# Antibody replacements against NasT

The target is the response regulator NasT from Cyclonatronum, possibly a single domain of it.

Target sequence: MKKILVVEDEVMLQIVISKMVEKAGFIPVGRVKSAKAATEAVHTHRPDLILMDVQLIGESNGIAAAREIRTFSKAPIIFLTGFHDALKEADLDGLQPCTLLTKPFDYQELSGKIQQAFERAEQL

Starting antibody Fv, numbered sequentially along each chain: VH: EVKLVESGGDLVKPGGSLKLSCAASGFTLSLYWMSWVRQTPDKRLEWVATIFWQIDLKYYPDSVKGRFTISRDNAKNTLYLQIDSLKSEDTAIYFCARTVLKDTSDYWGQGTSVTVSS VL: DIVMTQSPATLSVTPGDRVSLSCRASQTTENNVHWYQQKSHESPRLLIKFASTLMSGIPSRFSGSGSGSDFTLSINSVEPEDVGVYYCQNYYQFPLTFGGGTKLEIK

Predicted complex (target, then binder):
Amino acid sequence: MKKILVVEDEVMLQIVISKMVEKAGFIPVGRVKSAKAATEAVHTHRPDLILMDVQLIGESNGIAAAREIRTFSKAPIIFLTGFHDALKEADLDGLQPCTLLTKPFDYQELSGKIQQAFERAEQL
Amino acid sequence: EVKLVESGGDLVKPGGSLKLSCAASGFTLSLYWMSWVRQTPDKRLEWVATIFWQIDLKYYPDSVKGRFTISRDNAKNTLYLQIDSLKSEDTAIYFCARTVLKDTSDYWGQGTSVTVSS
Amino acid sequence: DIVMTQSPATLSVTPGDRVSLSCRASQTTENNVHWYQQKSHESPRLLIKFASTLMSGIPSRFSGSGSGSDFTLSINSVEPEDVGVYYCQNYYQFPLTFGGGTKLEIK
């Protein structure tokens, strides 16, 4: 059963995402809140996919965490973005495979993004 | 514009039941945590129920667990609170609220009044 | 359950005063505490989310600080329009408990 790392500093959203991951048939791992903890959790858990909130507590963000993770992992990343986040295509440069999911999202949107990410990974 | 409108508050006797409604407009209920919060006559705020319906997550404090049921109707974009076995301590103004997240604002209705009296 | 204890119960001040309202949690909440203002005959309104994030449209004289179990709402220079009751709320875990409130009054 595939493992999905959830990187989210907001407890209420972490609960929802973890439950949606379980409902989709996957194992939520790591339940981490910071860029540093995310990098460590990728080493520890070796997740098959990473759900990464762009906005994390502190001076680092999900994009910076993803750049560090890409030095040693090819796991697909789905970035969780707020309505007011301004991400440019260049901000994702070198982070593939990755995609975006805008908050708020429903179960069908999240599960669809996860399925698409795994399908793409199998073709590579 | 986001708007929440509560209704269904009434004067009831102890042991009675009520069903409170919260009609939502300007957003889709299913995408948010929704809560009921009551304010007792002494102005204390008490959280009494929260739902995230897409994955059937419902939470209650022990004080109302087993007596209160939060629910919603997708077609009507309406949140409900069924309150059974009413006690005098359930006397309060009941607010419907959209729960705040880091990327959202809170919204509160104006409340509906429940009075439990013999 | 996390018990949120607010003090003082009532704070009587003169316009221009700097004030601090205390909220203590019975166990750690990290930064998962919200502050609400309720003016007379109104619904509560969120002032500060996650201990220190000021909501859009709230005057900059309001600020929040603290983490873990001790939190403070500060008003740098109180204005007459700030009269009301201020509540903190635990958002760390269910049940999502409120403090008992601090009533702010003008002398």

All structures and binding changes here are computed predictions, not measurements.

## Design 1: heavy F52M

What is the predicted binding outcome of heavy F52M?

Prediction: A reduction. In CDR-H2, F52 lies against target V16 and M20, whereas methionine reaches only V16. Heavy W33 also loses its hydrogen bond to the target M12 backbone. The broad ring probably fits this greasy helix face better, and the starting design remains the baseline.

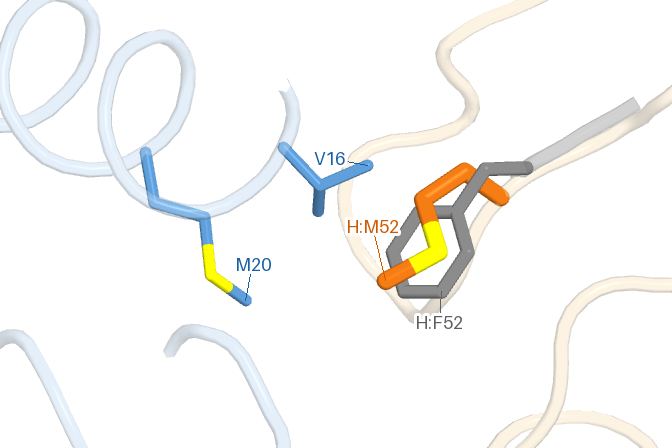
Heavy F52M beside target V16 and M20, with the old side chain gray, the new one orange and target residues blue. In every panel, a dashed line is a polar contact in that particular model; some don't hold up in repeat predictions, and the text doesn't count them.

## Design 2: light E30D, Y91L and L96I

Determine whether predicted binding rises after light E30D, Y91L and L96I.

Prediction: Yes, it rises. In CDR-L1, D30 keeps the salt bridge to target K33. In CDR-L3, L91 settles against target M12, which tyrosine only grazed, while I96 gives up a faint M12 contact. Better hydrophobic packing may help, but no replacement is isolated. All three enter the baseline.

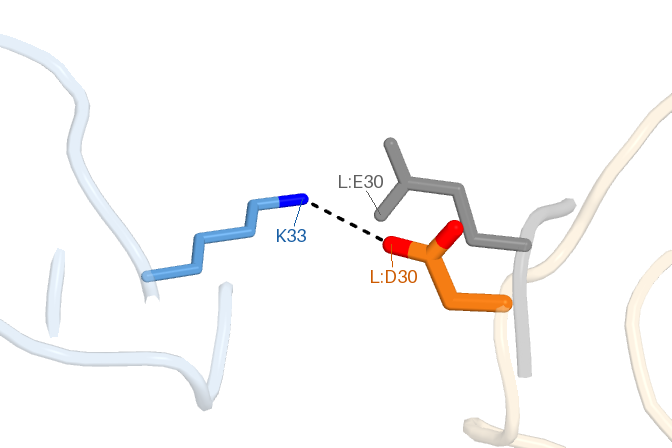
Light E30D beside target K33.

## Design 3: heavy W33I

How is heavy W33I predicted to fare against the baseline?

Prediction: It fares worse. In CDR-H1, W33 hydrogen-bonds to the target M12 backbone and covers M12, I15 and V16. The smaller isoleucine cannot make that bond and touches only M12. Heavy F52 also trades target M20 for M12 and I15, suggesting that tryptophan keeps its neighbor in place.

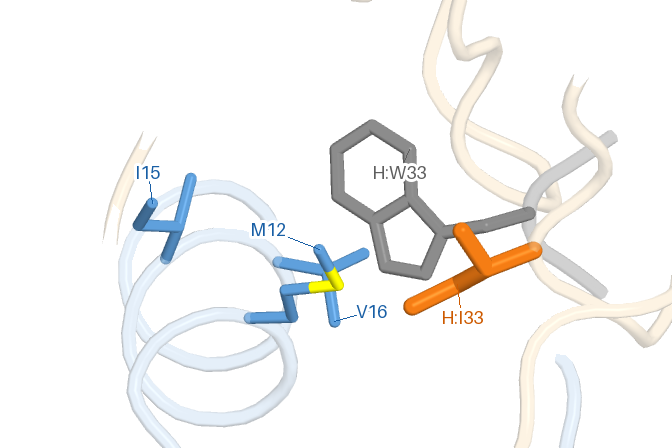
Heavy W33I beside target M12, I15 and V16.

## Design 4: light D30E, N31S and L91R

What do light D30E, N31S and L91R do to predicted binding?

Prediction: They reduce it. E30 still pairs with target K33, and S31 loses a faint contact with target I57. R91 keeps the target M12 contact and adds a salt bridge to target E10. Burying a charge beside methionine might cost more than the bridge returns, but the cause is not isolated.

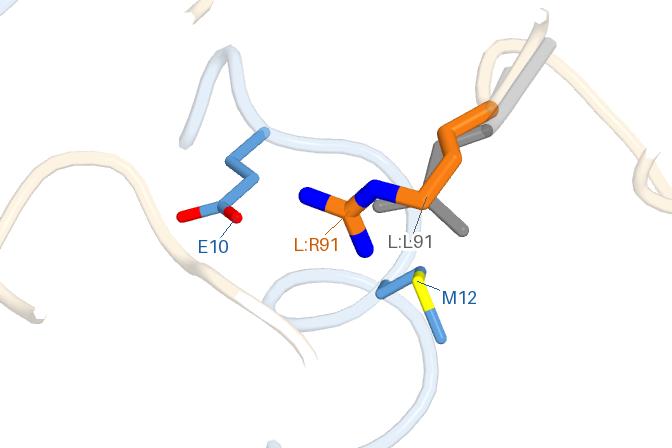
Light L91R beside target E10 and M12.

## Design 5: heavy Y32I and D103E, light L91M

Determine whether predicted binding rises after heavy Y32I and D103E with light L91M.

Prediction: No, it falls. Heavy I32 loses tyrosine's contact with target P104. In CDR-H3, E103 keeps the salt bridge to target K103 and avoids target D53 and D85, but leaves target G82. Light M91 still meets target M12. Lost packing may explain the drop, though no single replacement can be blamed.

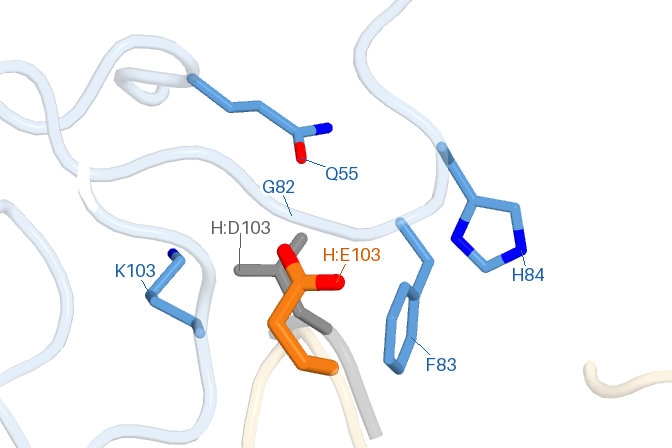
Heavy D103E beside target Q55, G82, F83, H84 and K103.

## Design 6: heavy W33F and L101S, light T29V

How should heavy W33F and L101S with light T29V compare with the baseline?

Prediction: They fare worse. Heavy F33 touches target M12, L13 and V16 without the backbone hydrogen bond, and heavy F52 again leaves target M20. In CDR-H3, S101 only grazes target E10, where leucine rested. Light position 29 makes no lasting contact either way. This design alone cannot separate their effects.

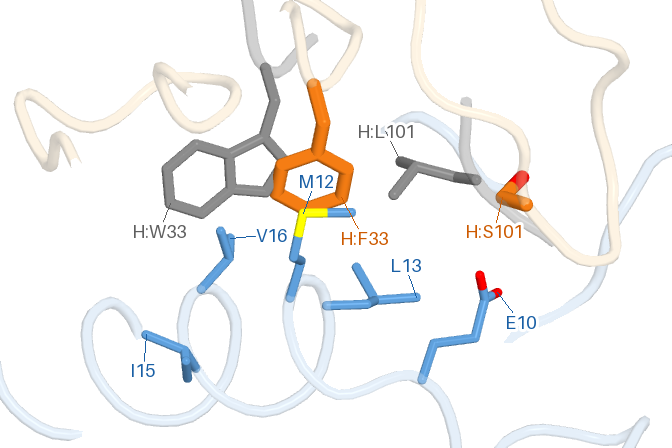
Heavy W33F and L101S beside target E10, M12, L13, I15 and V16.

## Design 7: heavy Y59F and L101F, light F94W

What is the predicted binding outcome of heavy Y59F and L101F with light F94W?

Prediction: A large reduction. In the baseline, heavy Y59 grazes target I15, heavy L101 meets target E10, and light F94 meets target M12. The variant cannot be placed reliably, so its contacts are unknown. The bulkier side chains may crowd the interface, but that is conjecture.

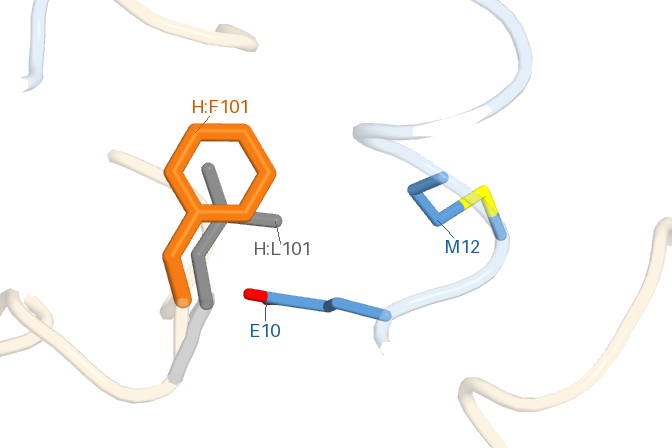
Heavy L101F beside target E10 and M12.

## Design 8: heavy D103S, light L91T and Y92F

Determine whether predicted binding rises after heavy D103S with light L91T and Y92F.

Prediction: No, it falls sharply. Serine removes the charge that pairs with target K103, threonine offers less hydrophobic surface to target M12, and phenylalanine drops the hydroxyl from a ring beside target V11. Any of these could matter, but the modelled complex is too uncertain to show new contacts.

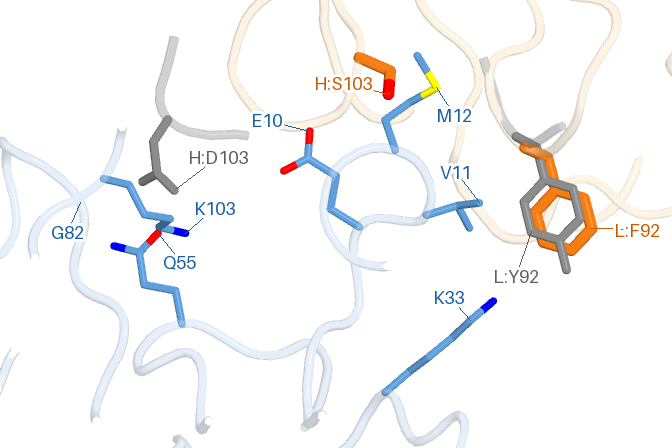
Heavy D103S and light Y92F laid onto the baseline's pose, beside target E10, V11, M12, K33, Q55, G82 and K103.

## Design 9: heavy L57F

How is heavy L57F expected to fare against the baseline?

Prediction: It fares far worse. In CDR-H2, L57 rests against target K19, and phenylalanine extends to V16 and M20 as well. However, heavy L31 loses target D106, heavy Y32 loses target P104, and heavy W33 loses its backbone hydrogen bond. The larger side chain seems to gain contacts by displacing CDR-H1.

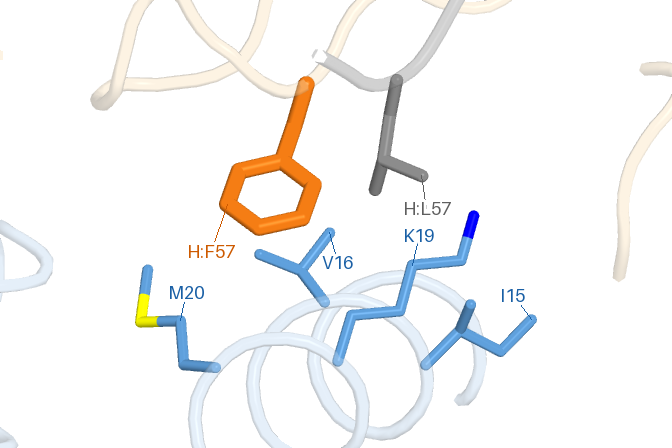
Heavy L57F beside target I15, V16, K19 and M20.

## Design 10: heavy F52V

What does heavy F52V do to predicted binding?

Prediction: It greatly reduces it. Like methionine, valine keeps target V16 but misses M20. Heavy W33 and Q54 lose their hydrogen bonds to the backbones of target M12 and Y107, respectively. Hydrophobicity alone appears insufficient here without the ring's size and shape.

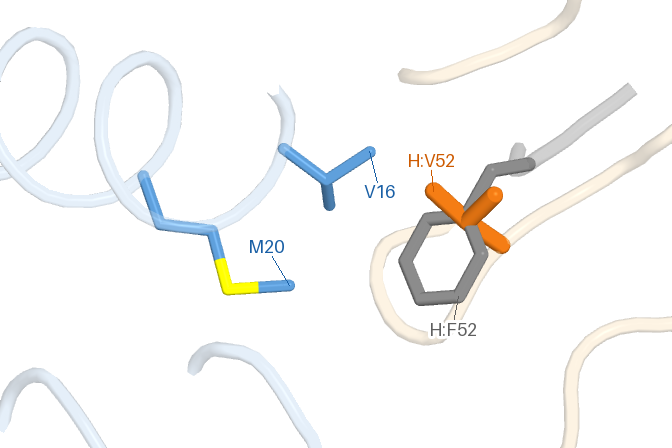
Heavy F52V beside target V16 and M20.

## Design 11: heavy L57R

Determine whether predicted binding rises after heavy L57R.

Prediction: No, it falls steeply. A long, positive side chain replaces the leucine beside target K19, and no dependable arrangement of the complex emerges. Charge repulsion is plausible, but neutral phenylalanine also does badly, so excess size may be the shared problem.

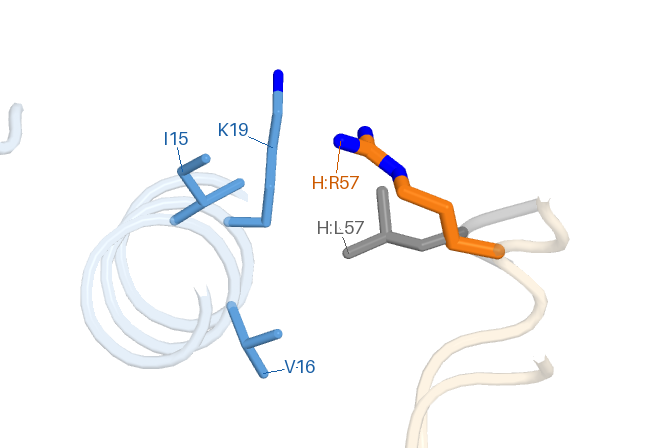
Heavy L57R beside target I15, V16 and K19.

## Design 12: heavy W33Y

How is heavy W33Y predicted to compare with the baseline?

Prediction: It fares far worse. Tyrosine hydrogen-bonds to the backbones of target M12 and L13 and touches M12 and V16, but not I15. Heavy F52 leaves target M20, while heavy L31 and Y32 lose target D106 and P104. A hydrogen bond apparently cannot substitute for tryptophan's shape.

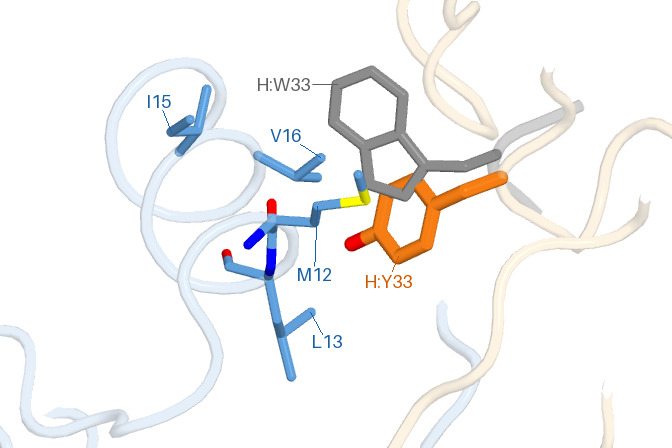
Heavy W33Y beside target M12, L13, I15 and V16.

## Design 13: heavy W33F

What is the predicted binding outcome of heavy W33F alone?

Prediction: A reduction. Phenylalanine trades target I15 for L13 and lacks the backbone hydrogen bond, while heavy K102 loses its salt bridge to target E8. Every replacement of W33 shifts heavy F52 off target M20, suggesting that the two rings work together. W33F could account for the drop in design 6.

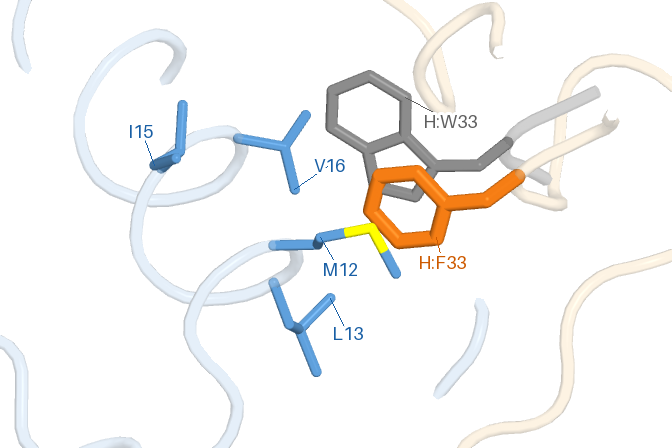
Heavy W33F beside target M12, L13, I15 and V16.

## Design 14: heavy L101S

Determine whether predicted binding rises after heavy L101S alone.

Prediction: Yes, it rises. Serine only brushes target E10, where leucine lay against it, and heavy D103 loses target G82. These contacts do not explain the gain, though a small polar residue may suit the acidic surroundings better than a greasy one. L101S joins the baseline.

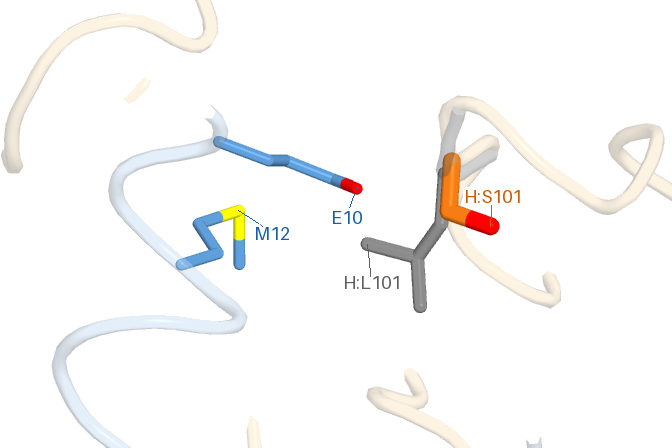
Heavy L101S beside target E10 and M12.

## Design 15: light V33L

How is light V33L expected to fare against the baseline?

Prediction: It fares about equally. Neither side chain at this CDR-L1 position makes lasting contact with the target, which probably explains the lack of effect. The baseline keeps valine.

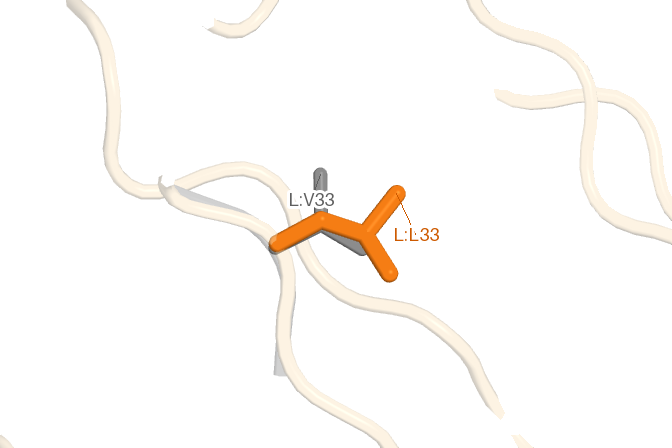
Light V33L, with no target residue close enough to be drawn.

## What the predictions favor

Design 14 is the best overall, carrying light E30D, Y91L and L96I with heavy L101S. It is predicted to bind better than the start, and its interface is modelled with confidence.

Final sequence: VH: EVKLVESGGDLVKPGGSLKLSCAASGFTLSLYWMSWVRQTPDKRLEWVATIFWQIDLKYYPDSVKGRFTISRDNAKNTLYLQIDSLKSEDTAIYFCARTVSKDTSDYWGQGTSVTVSS VL: DIVMTQSPATLSVTPGDRVSLSCRASQTTDNNVHWYQQKSHESPRLLIKFASTLMSGIPSRFSGSGSGSDFTLSINSVEPEDVGVYYCQNLYQFPITFGGGTKLEIK

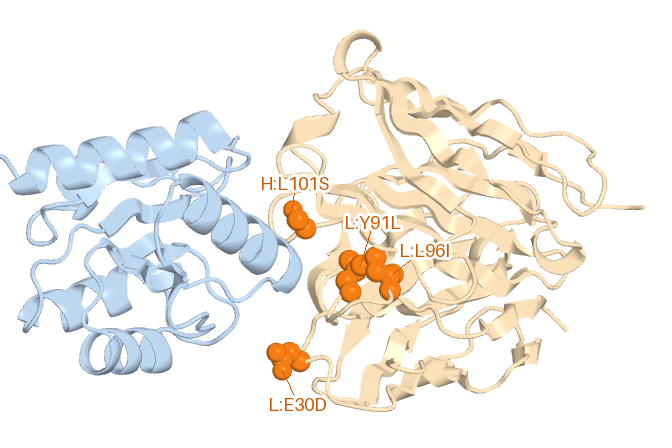
The whole final complex, with the target pale blue, the binder pale orange and side chains that differ from the start as orange spheres.

Along the target helix from M12 to M20, the predictions favor closely fitted hydrophobic side chains. The clearest preferences are tryptophan at heavy 33, phenylalanine at heavy 52 and leucine at heavy 57. Heavy I55 and light L91 and F94 add to this packing, while heavy L31, Y32 and Q54 meet the target's P104 to Y107 stretch.

The charged patches are met by opposite charges: heavy K102 with target E8, D9 and D53, heavy D103 with target K103, and light D30 with target K33. None of these pairings is tested in isolation. Beside target E10, small, polar serine is favored over leucine at heavy 101.

The predictions argue against smaller side chains at heavy 33 and 52 and bulkier ones at heavy 57. They also caution against trusting an added contact or hydrogen bond when it unsettles neighboring residues.